# Designing a nanobody against a Duodenibacillus HTH domain-containing protein

The target is an HTH domain-containing protein from Duodenibacillus, possibly a single domain of it.

Target sequence: MPRTGKAELVRLSFRILAAVDAEFLTRHELADRFGVSPQIVGRQIRFLRDSMGVRMKTVTGYGYEVAEWGILDREKFLMWVADTDTETVKAAKN

Starting nanobody, numbered sequentially like the target: EVQLVESGGGVVQPGGSLRLSCVASRIALRRLILAWYRQTPGNQRDWLATIISPSRIEYADSVKGRFTVSRDNAKNTVYLQMNSLRPEDTALYYCRDEKNDYWGQGTLVTVSS

A model of the two together, with the target as the first chain:
Amino acid sequence: MPRTGKAELVRLSFRILAAVDAEFLTRHELADRFGVSPQIVGRQIRFLRDSMGVRMKTVTGYGYEVAEWGILDREKFLMWVADTDTETVKAAKN
Amino acid sequence: EVQLVESGGGVVQPGGSLRLSCVASRIALRRLILAWYRQTPGNQRDWLATIISPSRIEYADSVKGRFTVSRDNAKNTVYLQMNSLRPEDTALYYCRDEKNDYWGQGTLVTVSS
Repeated sequence: MPRTGKAELVRLSFRILAAVDAEFLTRHELADRFGVSPQIVGRQIRFLRDSMGVRMKTVTGYGYEVAEWGILDREKFLMWVADTDTETVKAAKN
Repeated sequence: EVQLVESGGGVVQPGGSLRLSCVASRIALRRLILAWYRQTPGNQRDWLATIISPSRIEYADSVKGRFTVSRDNAKNTVYLQMNSLRPEDTALYYCRDEKNDYWGQGTLVTVSS
């Protein structure tokens, strides 16, 4: 079967970023939430860092947090995500 | 640097209920890992509960079933709902930022007949 396309992987990376911004999640918790392997999650985290300067750090025992937003404006990013993926942003707010 | 302010303490009869609040400022709640502790004079602070995320809340056995933690990100506040209170629940209650080891000043709960 064909693999997920680049546009779908970019969208996944944005969903991962929004999820990590809303709550502490481990790599495995992110993998479970989005139905992908932990290796795919790792690649999206590297994509965010390498392409957009978004840096995440591990808080030992708890999961990821966003350390630097790079070229992204957090508020504009979250507004954009809300316009295109209301369920994900609504859950993050609660 | 986070600031944490507890409130909602007071005097209540055994079997009663109270809801404590921990208001965080300067750091959004979603970037904090908040826990509730309590302390009686001359004793160490006892851990009660930690909220890591909406789906990852941990409780000490001594309060499981009686105490419930929740959060409201819009108000930057974590709550401790305490039900079926007993005299041994009398203590100074603190919230703590587990990630950076900061404490609030506490709020006093007295359970007396």

All structures and binding effects described here are computed predictions, and none has been measured.

## The loops facing target Glu29, Tyr62 and Glu65

The first design changes binder Arg56 to Asn in CDR2 and is predicted to bind worse than the starting nanobody, which remains the incumbent, or best design so far. Arg56 lies against target Glu29, forms a salt bridge with it and hydrogen-bonds to the backbone of target Tyr62. Asparagine is shorter and uncharged, so it probably cannot serve both partners. The variant has no reliably modelled binding position.

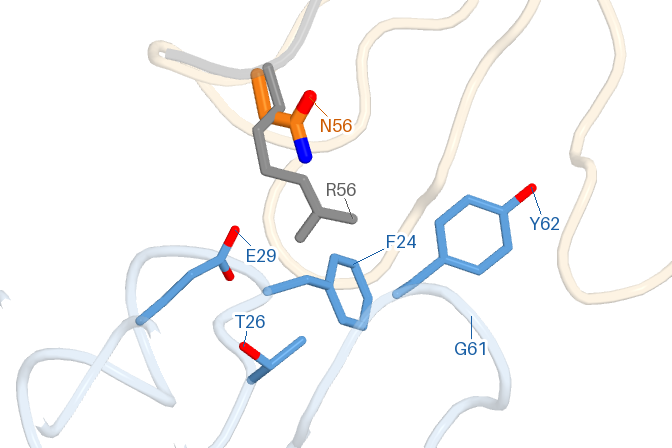
Binder Arg56 to Asn near target Glu29, Gly61 and Tyr62, with the old side chain gray, the new one orange and target residues blue. These views use one predicted model apiece and draw its polar contacts as dashes; a bond that most other predictions lack is treated as absent in the text.

Changing Arg56 to His together with Lys99 to Gly in CDR3 ranks far worse. Binder Lys99 rests on target Phe24 and Val59 and pairs with Glu65, none of which glycine has a side chain to do. Histidine is shorter than arginine and usually neutral. The complex becomes uncertain, and the harm cannot be apportioned between the changes.

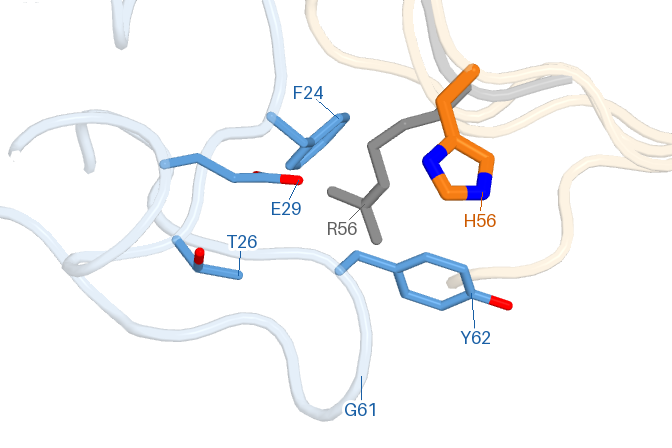
Binder Arg56 to His, laid onto the earlier design's pose, near target Glu29, Gly61 and Tyr62.

In CDR1, Arg31 to Lys is predicted to be harmless, with no gain to displace the incumbent. Both side chains only graze target Phe24, Glu65 and Val66. Lysine preserves a long, positive side chain near the acidic Glu65, which may be all this position needs.

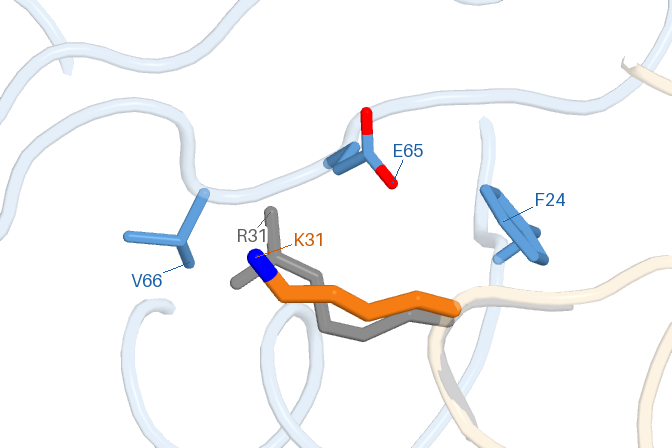
Binder Arg31 to Lys beside target Phe24, Glu65 and Val66.

At the same position, Arg31 to Gly is predicted to be harmful. Arginine's light contacts give little warning of this, yet the variant cannot be placed on the target with confidence. Glycine removes the charge and makes the backbone more flexible, and either effect could unsettle the loop.

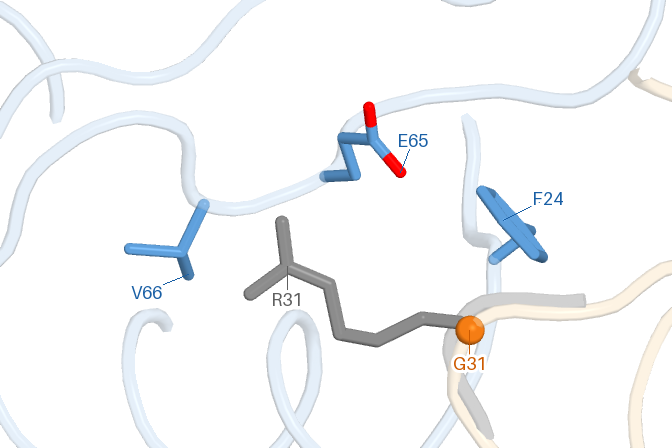
Binder Arg31 to Gly beside target Phe24, Glu65 and Val66.

A design combining Ile52 to Phe in CDR2 with Lys99 to Leu is predicted to bind far worse. Binder Ile52 sits against target Tyr62, where a phenyl ring may be too bulky. Leucine at 99 could offer nonpolar contact to target Phe24 and Val59, but cannot pair with Glu65. No dependable complex emerges, and either change could be responsible.

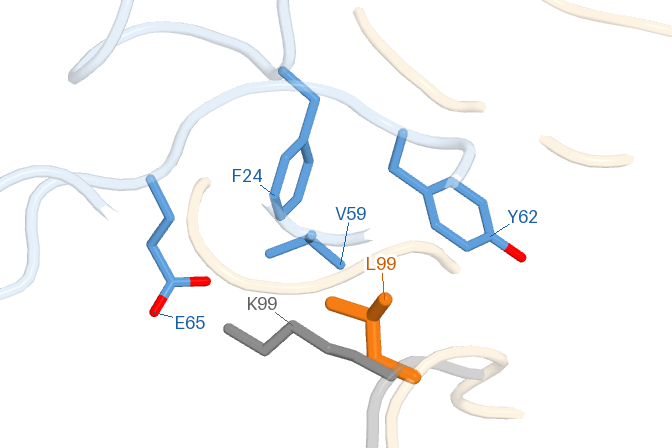
Binder Lys99 to Leu near target Phe24, Val59, Tyr62 and Glu65.

Arg56 to Ala, made alone, ranks far worse. A methyl group can supply neither the salt bridge to target Glu29 nor the hydrogen bond to the Tyr62 backbone, and the binding position is again uncertain. Together with the asparagine result, this suggests that the site depends on arginine's reach and charged tip.

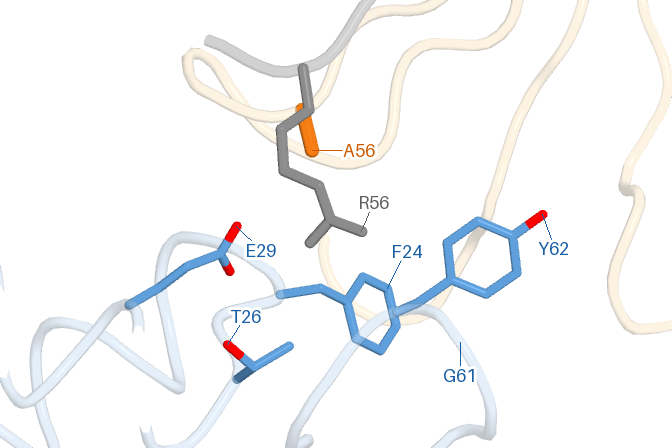
Binder Arg56 to Ala near target Glu29, Gly61 and Tyr62.

## CDR2 along target Glu23 and Glu29

Ser53 to Asn is predicted to bind better, and this design becomes the incumbent. Binder Ser53 touches target Glu23 and hydrogen-bonds to it. Asparagine stays against Glu23 but bonds instead to the backbone of target Phe24, while binder Arg56 now also leans on target Tyr62. The longer amide side chain plausibly seats CDR2 more snugly by reaching the target's main chain.

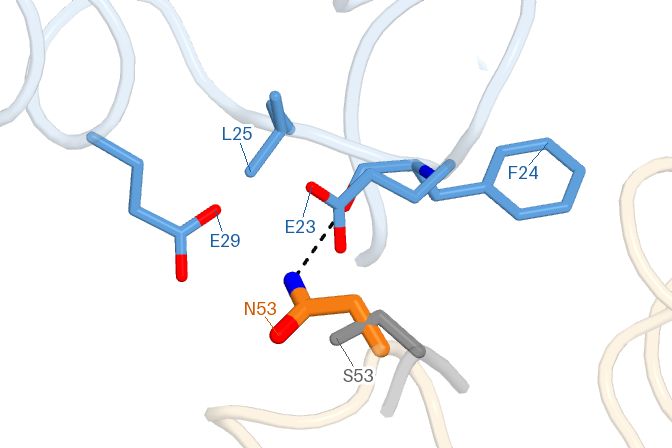
Binder Ser53 to Asn among target Glu23, Phe24, Leu25 and Glu29.

With Asn53 in place, Leu32 to Val in CDR1 plus Arg56 to Asn ranks worse. Either residue at binder position 32 merely brushes target Phe24. Arg56, in the incumbent, pairs with target Glu29, rests on Tyr62 and bonds to the Gly61 and Tyr62 backbones, whereas Asn56 retains only a faint touch on Glu29. That loss is the likelier cause, given the earlier result for Asn56 alone.

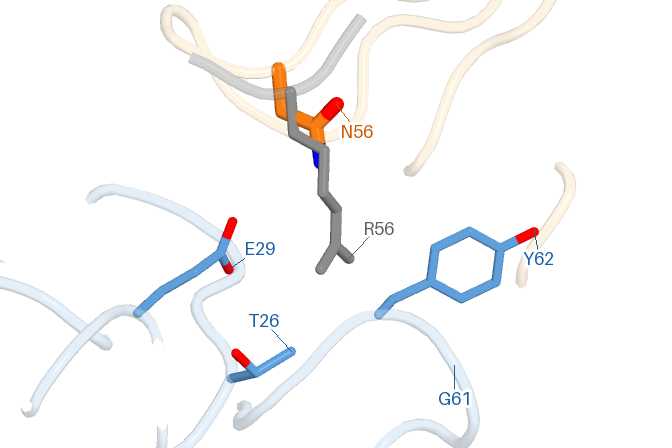
Binder Arg56 to Asn near target Thr26, Glu29, Gly61 and Tyr62.

## CDR1, CDR3 and the surface around target Phe24

The CDR1 changes Leu32 to Ile and Ile33 to Val are predicted to be tolerated together, and the incumbent stays. Binder position 32 remains at the fringe of target Phe24. Valine, a methylene smaller than isoleucine, still fits against target Phe24 and Tyr62, so either branched nonpolar side chain appears adequate for these aromatic rings.

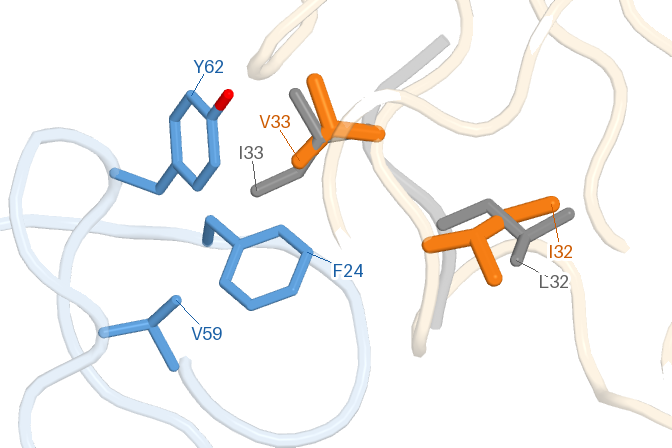
Binder Ile33 to Val and Leu32 to Ile near target Phe24, Val59 and Tyr62.

The next design changes Arg31 to Gln and returns Asn53 to Ser, and it is predicted to bind worse. Serine recovers its hydrogen bond to target Glu23, but the bond to the Phe24 backbone disappears, as does the packing of binder Arg56 on target Tyr62. This reversal could explain the result by itself. Glutamine keeps only marginal contacts, and the cost of its missing charge is not isolated.

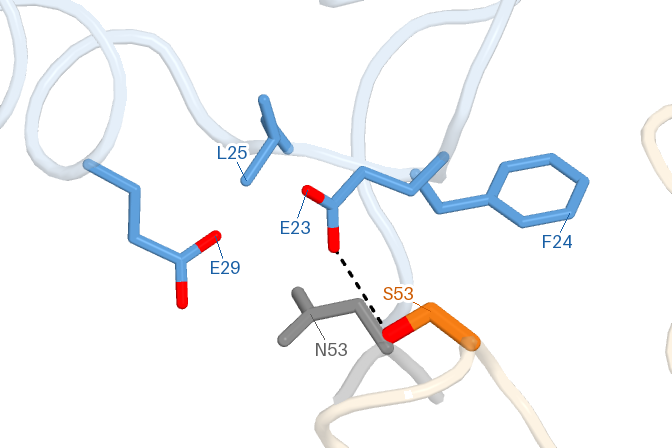
Binder Asn53 to Ser among target Glu23, Phe24, Leu25 and Glu29.

Arg31 to Tyr with Leu32 to Gln is predicted to be severely damaging. The original binder residues make only glancing contact, both with target Phe24 and Arg31 also with Glu65, and the variant has no trustworthy placement, so contacts explain little. Losing the positive charge at 31, adding a bulky ring or making position 32 polar could each disturb CDR1.

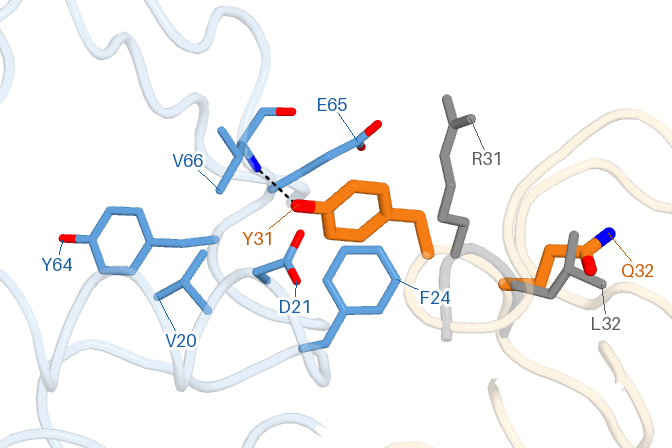
Binder Arg31 to Tyr and Leu32 to Gln near target Asp21, Phe24, Glu65 and Val66.

In CDR3, Glu98 to Ile ranks about level with the incumbent and is not kept. Acidic or nonpolar, this binder side chain scarcely reaches target Tyr62, which probably explains why such a large chemical difference matters so little.

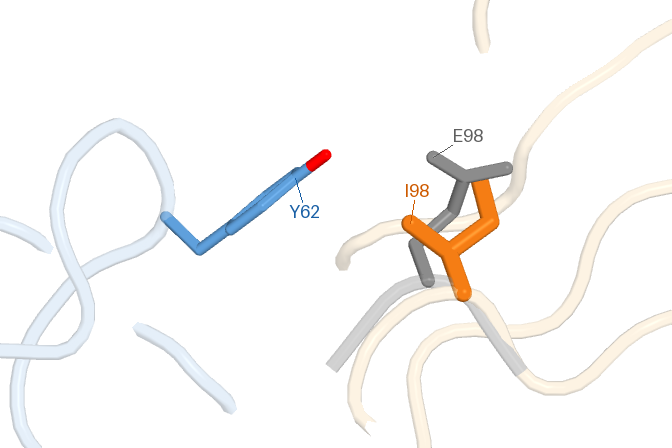
Binder Glu98 to Ile beside target Tyr62.

Pairing Ile33 to Val with Lys99 to Arg is predicted to be advantageous, and both changes pass into the new incumbent. Binder Val33 preserves the packing on target Phe24 and Tyr62. In the previous incumbent, Lys99 lies on target Val59 and pairs with Glu65; arginine does the same and also covers Phe24, despite approaching the like-charged target Lys57. Its broad, flat guanidinium group suits an aromatic neighbour and may supply the gain, although this change is not tested alone.

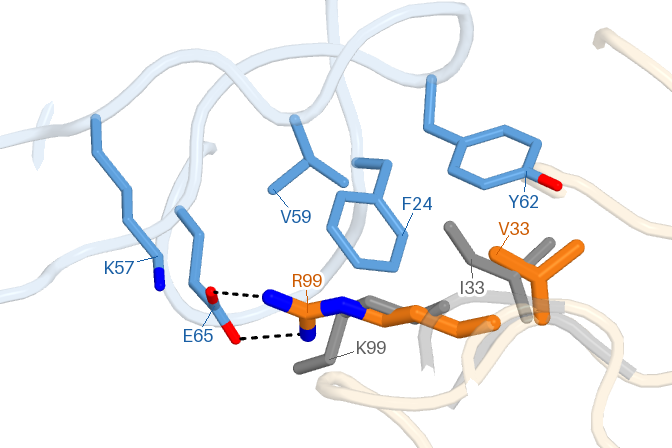
Binder Lys99 to Arg and Ile33 to Val near target Phe24, Lys57, Val59, Tyr62 and Glu65.

Leu34 to Met, at the end of CDR1, ranks worse and is set aside. Neither residue makes lasting contact with the target, so the interface offers no direct explanation. The more flexible methionine may alter the nanobody's internal packing beneath the loop.

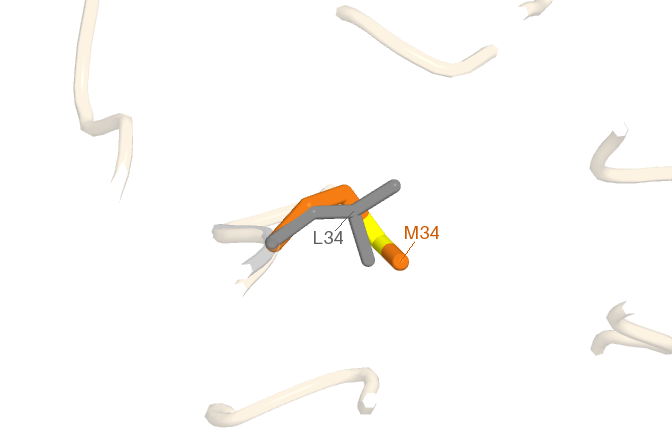
Binder Leu34 to Met, with no target residue close enough to be drawn.

## The rim from target Ala22 to Glu29

Pro54 to Ser in CDR2 is predicted to be helpful and is carried forward. In the incumbent, proline only skims target Glu23. Serine hydrogen-bonds to that glutamate through both its backbone and its side chain, offering an amide hydrogen and a hydroxyl that proline lacks. These donors appear to outweigh a loss elsewhere, as binder Arg30 stops packing on target Ala22.

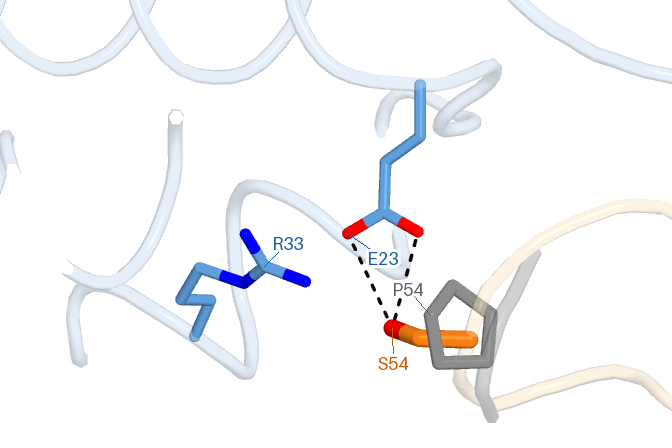
Binder Pro54 to Ser near target Glu23 and Arg33.

Leu29 to Ile in CDR1, combined with Asn100 to Tyr in CDR3, ranks better and gives a new incumbent. Neither binder position contacts the target steadily, before or after. However, binder Arg30 regains its packing on target Ala22, and framework Arg71 bonds to the Ala22 backbone. An indirect adjustment of the loops is plausible, but neither change can be credited individually.

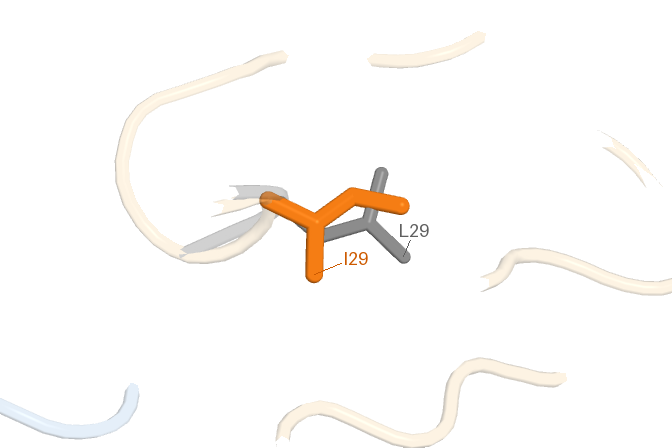
Binder Leu29 to Ile, with no target residue close enough to be drawn.

Ser55 to Thr in CDR2 is predicted to make no appreciable difference, so serine stays. Binder Ser55 has no persistent target contact, and the added methyl group brings threonine only to the edge of target Glu29, apparently too far out to matter.

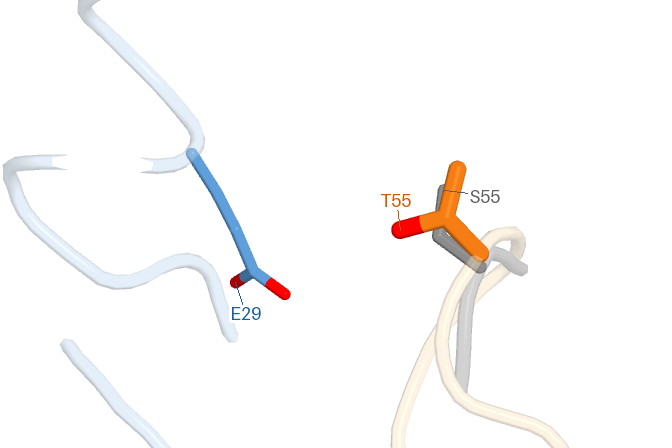
Binder Ser55 to Thr beside target Glu29.

## The interface as a whole

The best design carries Leu29 to Ile, Ile33 to Val, Ser53 to Asn, Pro54 to Ser, Lys99 to Arg and Asn100 to Tyr. It is predicted to bind far better than the starting nanobody, and its interface is modelled with confidence.

Final sequence: EVQLVESGGGVVQPGGSLRLSCVASRIAIRRLVLAWYRQTPGNQRDWLATIINSSRIEYADSVKGRFTVSRDNAKNTVYLQMNSLRPEDTALYYCRDERYDYWGQGTLVTVSS

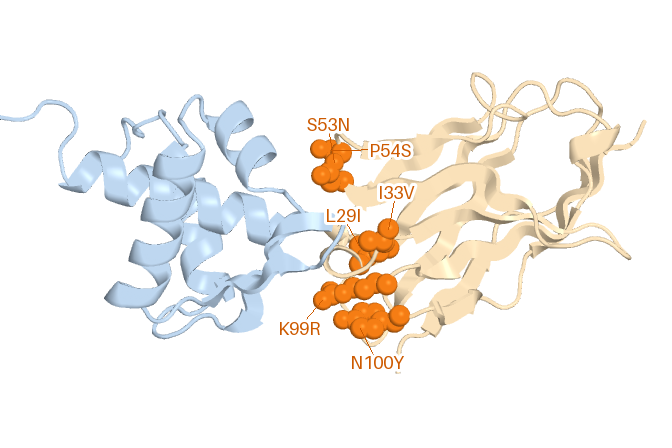
The whole final complex, with the target pale blue, the binder pale orange and side chains that differ from the start shown as orange spheres.

The predictions favor long, positive side chains facing the target's acidic residues. Binder Arg56 has the clearest support, pairing with target Glu29 while reaching Tyr62 and the Gly61 and Tyr62 backbones. Binder Arg99 pairs with target Glu65 and covers Phe24 and Val59. Binder Arg31 also forms a salt bridge with Glu65 in the final model, and lysine is tolerated there in an earlier design. Binder Arg30 pairs with target Asp21 despite the nearby target Arg74, though no design tests its replacement.

Against target Phe24 and Tyr62, the models favor compact nonpolar residues: valine or isoleucine at binder position 33, with isoleucine retained at 52. Around target Glu23 they favor small hydrogen-bond donors. Binder Ser54 engages Glu23 itself, while Asn53 bonds to the Phe24 backbone and, in the final model, to Glu29. Framework Arg71 and Asn73, also untested, bond to the backbone of target Ala22.

Binder positions 55 and 98 accept the substitutions tried, whereas Leu34 is better kept even though it lies off the interface. Phe52 and Gln32 warrant caution, although each appears only alongside another change. Above all, the predictions argue against short or uncharged residues at binder position 56, and every design that removes the positive charge at 31 or 99, alone or in combination, also ranks worse.